The target is a type IV pilin-like G/H family protein from Cyanophyceae, or possibly one domain of it. Its site combines a helical face bearing both acidic and nonpolar side chains, an adjoining loop and a tyrosine-bearing strand.

Target sequence: MLKCGPVKQSAVEENIESINLAQEAHFSEKKSFANDFNKLGIRLQKQGDDYEYSTRATSSAAFSYGISQSKGLNSYVGAVFVVPATGVKSKAAATREMTTVTILCQANAPGAMKPVEPAYQNGEVACGSNTTEIYRYSP

Starting 70-residue minibinder: SFLRRLRALAERRASPEEVERAIMDMLRRIYPDVLDGVDPDSPEARERLRAPGGVYDVMLRIFLDLRAAA

This is the structural model for those sequences.
Amino acid sequence: MLKCGPVKQSAVEENIESINLAQEAHFSEKKSFANDFNKLGIRLQKQGDDYEYSTRATSSAAFSYGISQSKGLNSYVGAVFVVPATGVKSKAAATREMTTVTILCQANAPGAMKPVEPAYQNGEVACGSNTTEIYRYSP
Amino acid sequence: SFLRRLRALAERRASPEEVERAIMDMLRRIYPDVLDGVDPDSPEARERLRAPGGVYDVMLRIFLDLRAAA
């Protein structure tokens, strides 16, 4: 069942979730995020008709972008943060030292401007300026 | 999206067998390149996707956290 709104933007949201999942798995296996898209092993093509995808990493975060190639489509930025388990509300602290928190943010205006990256501050994940949260996962 | 699907499974208290099947179905569809051309229904594909610390464990951890919060 389709919702009111662009089908193309629903697909880009799923694609960014796929990049975030691949980065979470990369970190779980390698204890670091991948610093280039090609290391993720996902089929998603970097350059699509409507969106160009990319990822970048720090020691504690991976950011994933879907940059609109069309004037009528909104760009997206997602993030995966690795944080101490004591910084989340989960009860699983005894055997798990670090956990992940994720968020997906949509730019408020359509176009190819790179969205401001989400942040993790004071135990909370949040979208950056001029973006709106689509959803989050914070255990 | 996979997060919405995992949340739905958690809310309806899906059985362990149903959860495993749903996660595997999502992974086969979303990440065919992880399988590197291996038949997605084969025992080898299952083994690769379920490698310790890999994508299956990540999705299962997310599901379990969502179920605990539901």

All structures here are computed, and changes in binding reflect a model's assessment of each predicted interface, not measurements. Each candidate is built on and compared with the reference, the best design so far. Substitutions are always in the binder.

## Candidate 1

The pair p.Phe2Tyr/p.Tyr31Phe gives a predicted gain and becomes the reference. Tyr2 preserves the contacts with target Glu17 and Leu21. Loop residue 31 gives up its packing and hydrogen bond with target Ser18, keeps Leu21 and Ile42, and adds Ala22. This nonpolar patch may suit a ring without a hydroxyl, though neither substitution is isolated.

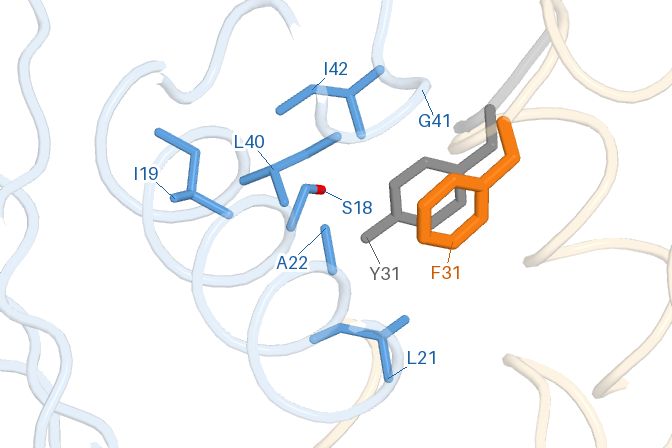
Substitution p.Tyr31Phe (old side chain gray, new orange) beside target Ser18, Leu21, Ala22 and Ile42 (blue). Each close-up shows one of several predicted models, with close polar atoms joined by dashes; only those that persist from model to model count as bonds in the text.

## Candidate 2

The combination p.Gly54Asp/p.Ile62Val is predicted to impair binding. Loop residue 54 remains peripheral, and the smaller Val62 in helix 4 still meets target Tyr137. However, binder Gly53 loses its hydrogen bond to target Ser28, and Phe31 leaves target Leu21. Replacing a flexible glycine may disturb the loop.

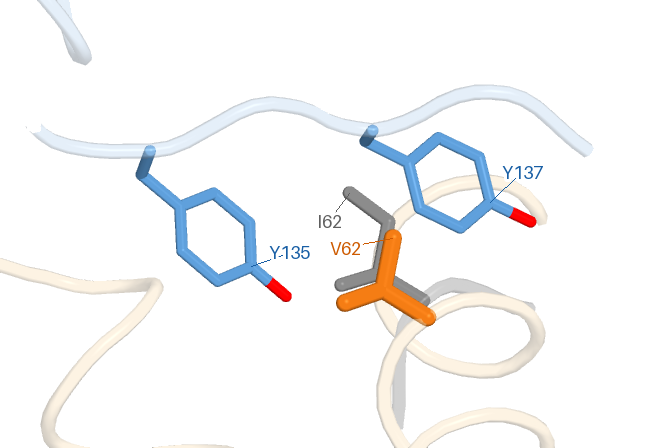
Substitution p.Ile62Val near target Tyr135 and Tyr137, with the old binder laid onto the new pose.

## Candidate 3

A large predicted loss follows p.Ser1Arg/p.Val58Tyr. In the reference, Ser1 hydrogen-bonds to target Glu17 and Tyr135, while Val58 in helix 4 rests against target Glu24 and Ala25. The variant cannot be placed reliably, so crowding by the larger side chains is only a conjecture.

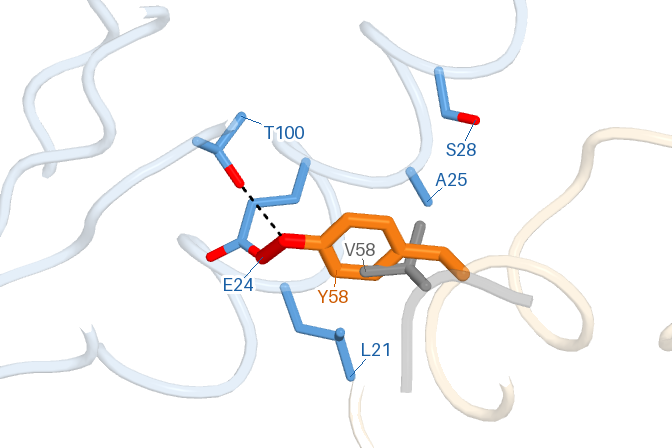
Substitution p.Val58Tyr near target Leu21, Glu24 and Ala25.

## Candidate 4

The pair p.Ser42Asp/p.Asp65Glu outperforms the reference in silico and replaces it. Loop residue 42 makes no lasting target contact in either form. Glu65 in helix 4 retains the salt bridge to target Arg96 and hydrogen bond to Tyr137 but sheds packing on Tyr137 and Pro139. Target Arg43 trades a salt bridge with binder Asp33 for hydrogen bonds to the backbone of binder residues 28–30, which may explain the gain.

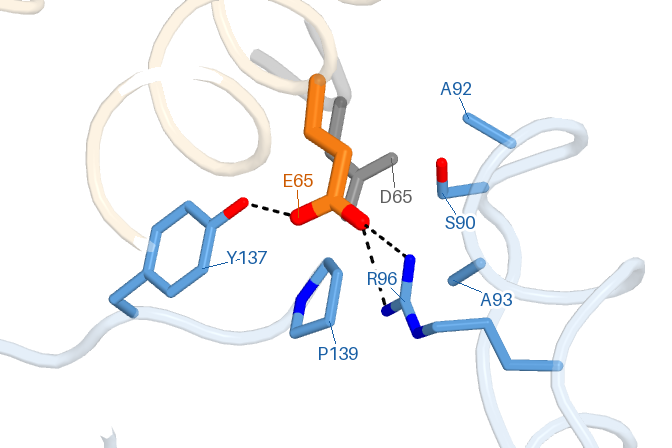
Substitution p.Asp65Glu near target Arg96, Tyr137 and Pro139.

## Candidate 5

With p.Pro32Gln/p.Arg61Trp, binding is predicted to be severely impaired. Loop residue Pro32 lies against target Ile42 and Arg43 in the reference, and Arg61 in helix 4 against the like-charged target Arg96. Removing that repulsion might seem attractive, but no dependable binding geometry emerges to reveal which substitution is responsible.

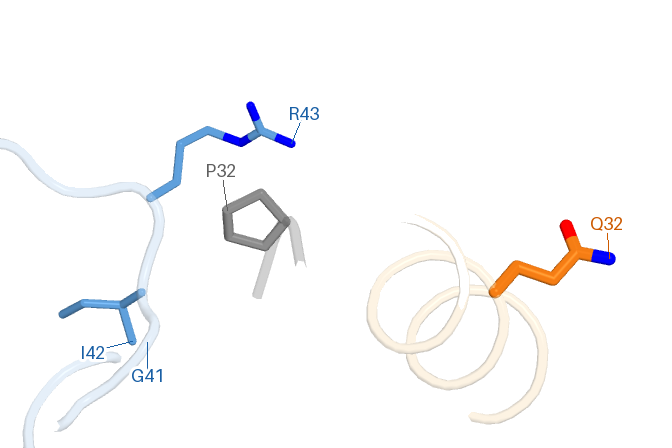
Substitution p.Pro32Gln near target Ile42 and Arg43, with the variant laid onto the earlier pose.

## Candidate 6

The combination p.Arg4Ala/p.Ile30Gln is predicted to be strongly deleterious. Residue 4 in helix 1 has no consistent target partner before or after. Gln30 in helix 2 hydrogen-bonds to target Ser18, but the backbone bonds from binder residues 28–30 to target Arg43 disappear. The new polar contact appears a poor exchange.

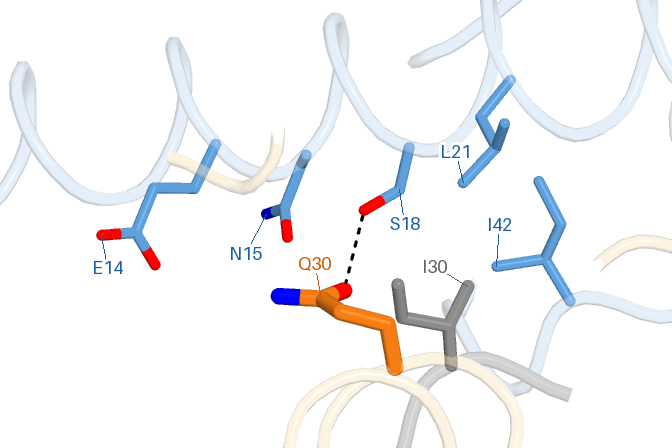
Substitution p.Ile30Gln near target Ser18, Leu21 and Ile42.

## Candidate 7

The pair p.Leu3Pro/p.Ile62Phe underperforms markedly in silico. Pro3 keeps target Tyr135 but exchanges Tyr137 for Glu17, while Phe62 extends from Tyr137 to both tyrosines. Binder Tyr2 loses its backbone bond to target Glu17, and Glu65 its salt bridge to target Arg96. Proline, lacking an amide hydrogen, may disrupt how the start of helix 1 docks.

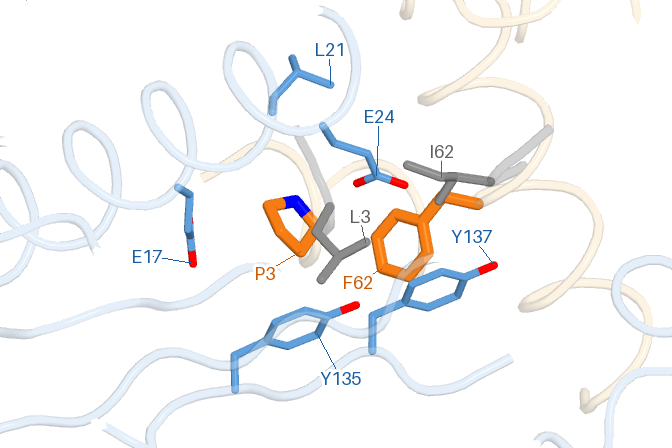
Substitutions p.Leu3Pro/p.Ile62Phe near target Glu17, Tyr135 and Tyr137.

## Candidate 8

Alone, p.Ile30Thr produces a predicted loss. Thr30 keeps the backbone bond to target Arg43 and adds contact with Ile42. Yet binder Pro32 leaves that isoleucine, and backbone bonds from Arg28 to target Arg43 and from Tyr2 to target Glu17 vanish. Together with the glutamine result, this suggests that a nonpolar residue 30 positions its neighbors better.

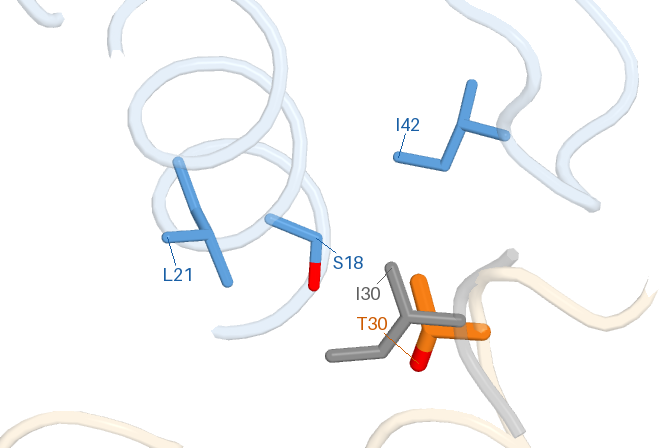
Substitution p.Ile30Thr near target Ser18, Leu21 and Ile42.

## Candidate 9

The combination p.Leu3Ile/p.Arg61Tyr is predicted to be deleterious. Ile3 holds target Tyr135 but no longer reaches Tyr137. Tyr61 removes the charge repulsion with target Arg96, still touches it, and hydrogen-bonds to Thr99. Lost bonds from binder Glu65 to target Arg96 and from Tyr2 to target Glu17 may outweigh these additions.

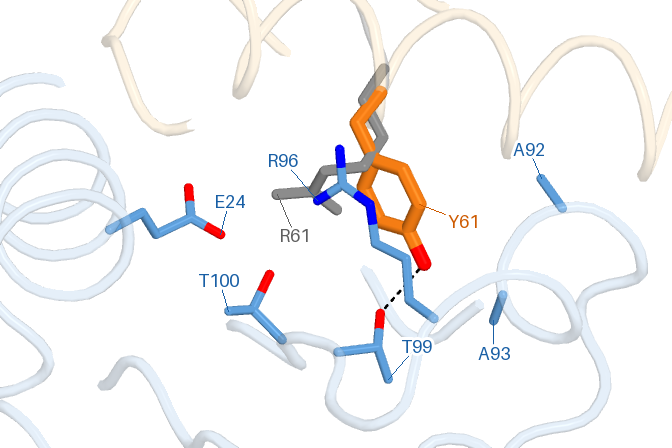
Substitution p.Arg61Tyr near target Arg96, Thr99 and Thr100.

## Candidate 10

For p.Phe31Tyr/p.Val55Ile, the predicted loss is large. Tyr31 keeps target Ala22 and Ile42 but shifts from Leu21 toward Gly41. Ile55 in helix 4 now reaches Leu21 as well as Ala25, and binder Tyr2 loses its backbone bond to target Glu17. The result agrees with a preference for Phe31 without isolating it.

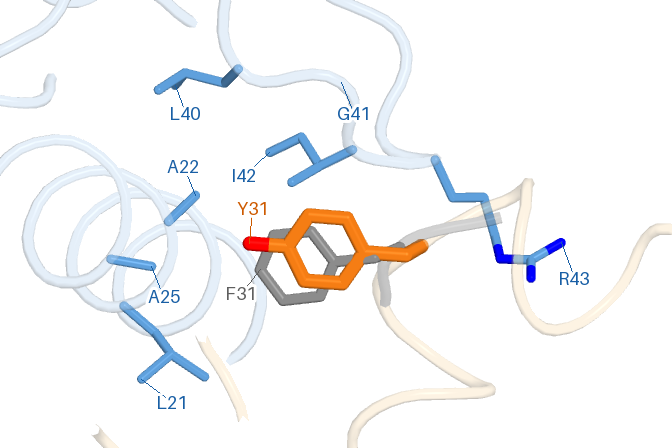
Substitution p.Phe31Tyr near target Leu21, Ala22, Gly41 and Ile42.

## Candidate 11

The pair p.Arg29Gln/p.Pro32Leu is predicted to impair binding greatly. In the reference, Arg29 in helix 2 bonds through its backbone to target Arg43, which Pro32 also touches. The variant's placement is uncertain, as with the earlier Pro32 replacement, hinting that proline's rigidity organizes this loop.

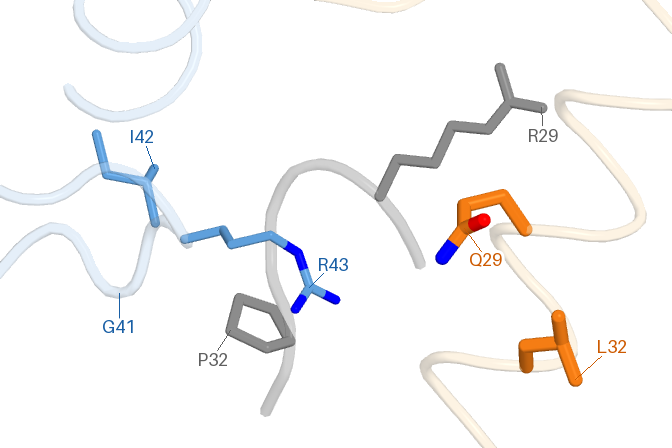
Substitutions p.Arg29Gln/p.Pro32Leu near target Ile42 and Arg43, with the variant laid onto the earlier pose.

## Candidate 12

In silico, p.Tyr2Lys/p.Val55Glu underperforms the reference. Lys2 adds salt bridges to target Glu14 and Glu17 and a hydrogen bond to Ser18. Glu55 still touches target Ala25 but brings negative charge near Glu29, while binder Phe31 leaves target Leu21. Repulsion and lost packing may offset the new ion pairs.

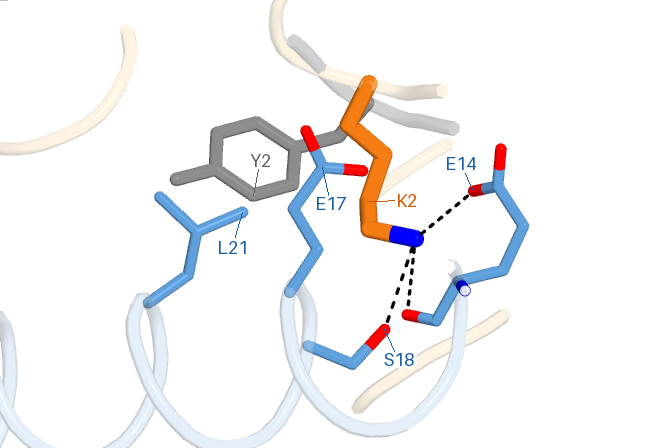
Substitution p.Tyr2Lys near target Glu14, Glu17, Ser18 and Leu21.

## Candidate 13

By itself, p.Val58His is predicted to be deleterious. His58 hydrogen-bonds to target Glu24 but gives up valine's contact with Ala25, and binder Gly53 loses its backbone bond to target Glu29. Like the tyrosine result, this suggests that a compact aliphatic group fits here better than a polar ring.

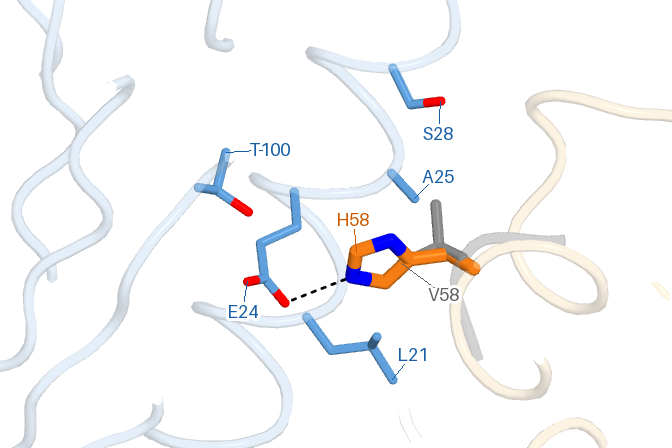
Substitution p.Val58His near target Glu24, Ala25 and Ser28.

## Candidate 14

A substantial predicted loss accompanies p.Val55Met/p.Ile62Glu. Met55 keeps the contact with target Ala25. Glu62 still meets target Tyr137 but places a carboxylate near Glu24, and the bond from binder Gly53 to target Glu29 disappears. Introducing like charge at a formerly nonpolar contact is a plausible cost.

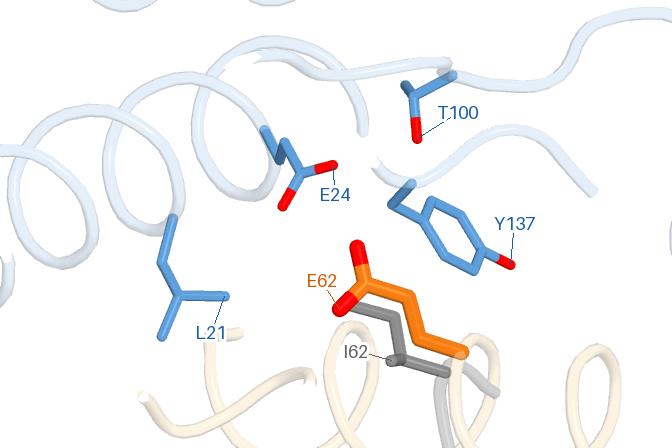
Substitution p.Ile62Glu near target Glu24 and Tyr137.

## Candidate 15

The single substitution p.Met59Leu is predicted to be beneficial and joins the reference. Either side chain, in helix 4, rests on target Leu21, and binder Pro32 loses contact with target Ile42. These contacts do not explain the gain, although the less flexible leucine may fit more neatly.

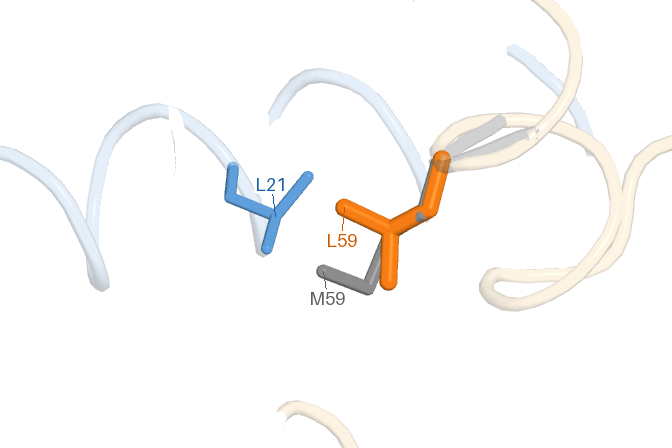
Substitution p.Met59Leu beside target Leu21.

## Candidate 16

The combination p.Asp57Arg/p.Ile62Leu falls far below the reference in silico. Residue 57 in helix 4 forms no persistent target contact either way, and Leu62 still meets target Tyr137. Binder Arg7 loses a hydrogen bond to the backbone of target Arg136, which scarcely accounts for so large an effect.

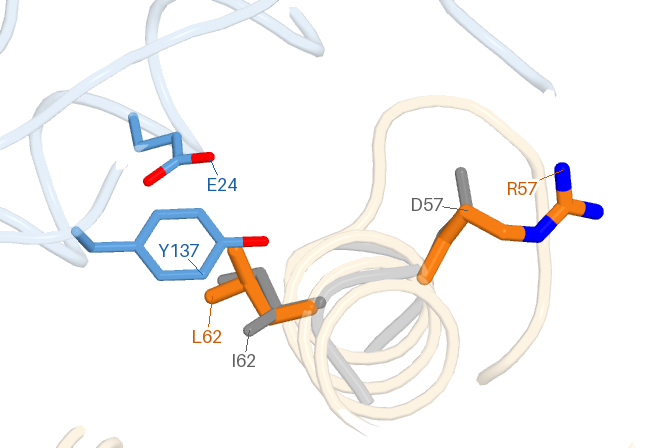
Substitutions p.Asp57Arg/p.Ile62Leu with target Glu24 and Tyr137.

## Candidate 17

The pair p.Tyr2Phe/p.Asp42Gly brings a large predicted loss. Phe2 preserves the contacts with target Glu17 and Leu21, and binder residue 42 stays clear of the interface. Nevertheless, binder Arg28 and Arg29 lose backbone bonds to target Arg43. Those bonds first accompanied Asp42, suggesting an indirect role that remains unproven.

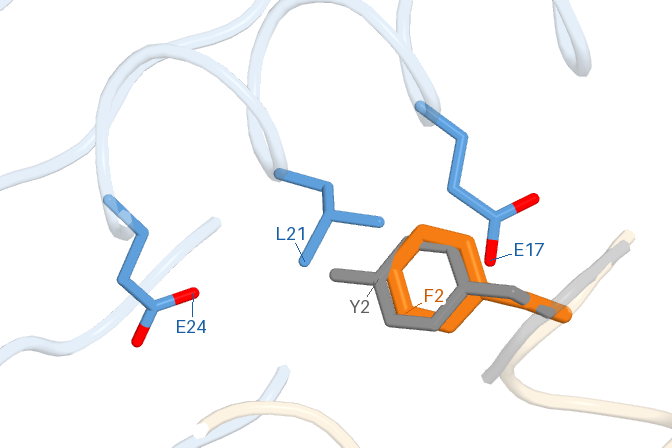
Substitution p.Tyr2Phe near target Glu17, Leu21 and Glu24.

## Candidate 18

The combination p.Tyr2Leu/p.Arg61Phe is predicted to be highly deleterious. Leu2 retains the contacts with target Glu17 and Leu21. Whereas Arg61 only grazes target Glu24 and Ser28 in this reference, Phe61 lies against Ala92, Ala93 and Arg96. Binder Leu3 and Glu65 both release target Tyr137, and Arg7 releases Arg136, so the added packing may come at the strand's expense.

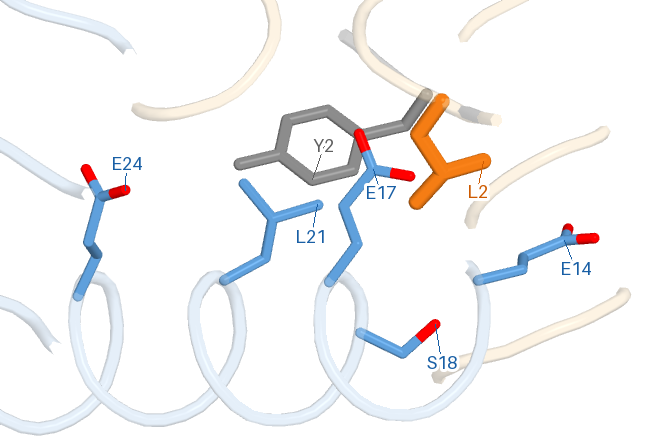
Substitution p.Tyr2Leu near target Glu14, Glu17 and Leu21.

## What the target favors

The best design is candidate 15, carrying p.Phe2Tyr/p.Tyr31Phe/p.Ser42Asp/p.Met59Leu/p.Asp65Glu. It has a confidently modelled interface and a large predicted gain over the start.

Final sequence: SYLRRLRALAERRASPEEVERAIMDMLRRIFPDVLDGVDPDDPEARERLRAPGGVYDVLLRIFLELRAAA

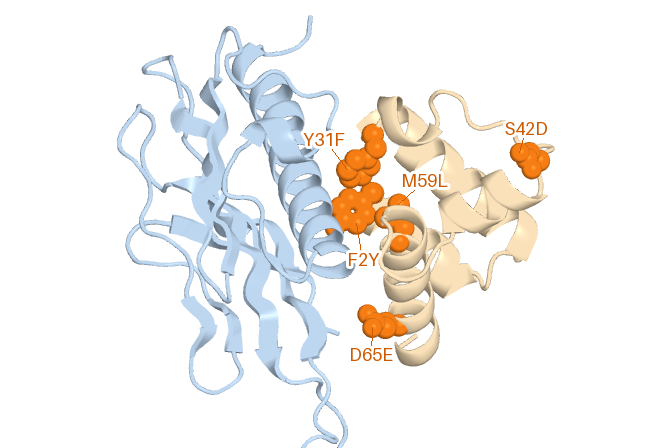
The final complex, with the target pale blue, the binder pale orange and side chains that differ from the start as orange spheres.

The predictions favor a nonpolar center: binder Phe31 and Leu59 on target Leu21, and compact valines at 55 and 58 against target Ala25. Binder Leu3, Ile62 and Leu66 cover target Tyr137, with Glu65 supplying a hydrogen bond.

Around this center, the predictions favor preserving backbone hydrogen bonds. The binder's N-terminus, including Tyr2, engages target Glu17; Gly53 engages target Ser28 and Glu29; and residues 28–30 engage target Arg43, apparently supported by nonpolar Ile30 and rigid Pro32.

The predictions disfavor polar side chains at binder position 30, rings at 58 or 61, acids at 55 or 62 near the target's glutamates, and replacement of Pro32. Only p.Ile30Thr, p.Val58His and p.Met59Leu are tested alone, so the other preferences are tentative. New polar contacts generally fail to improve predicted binding when they displace existing packing or backbone bonds.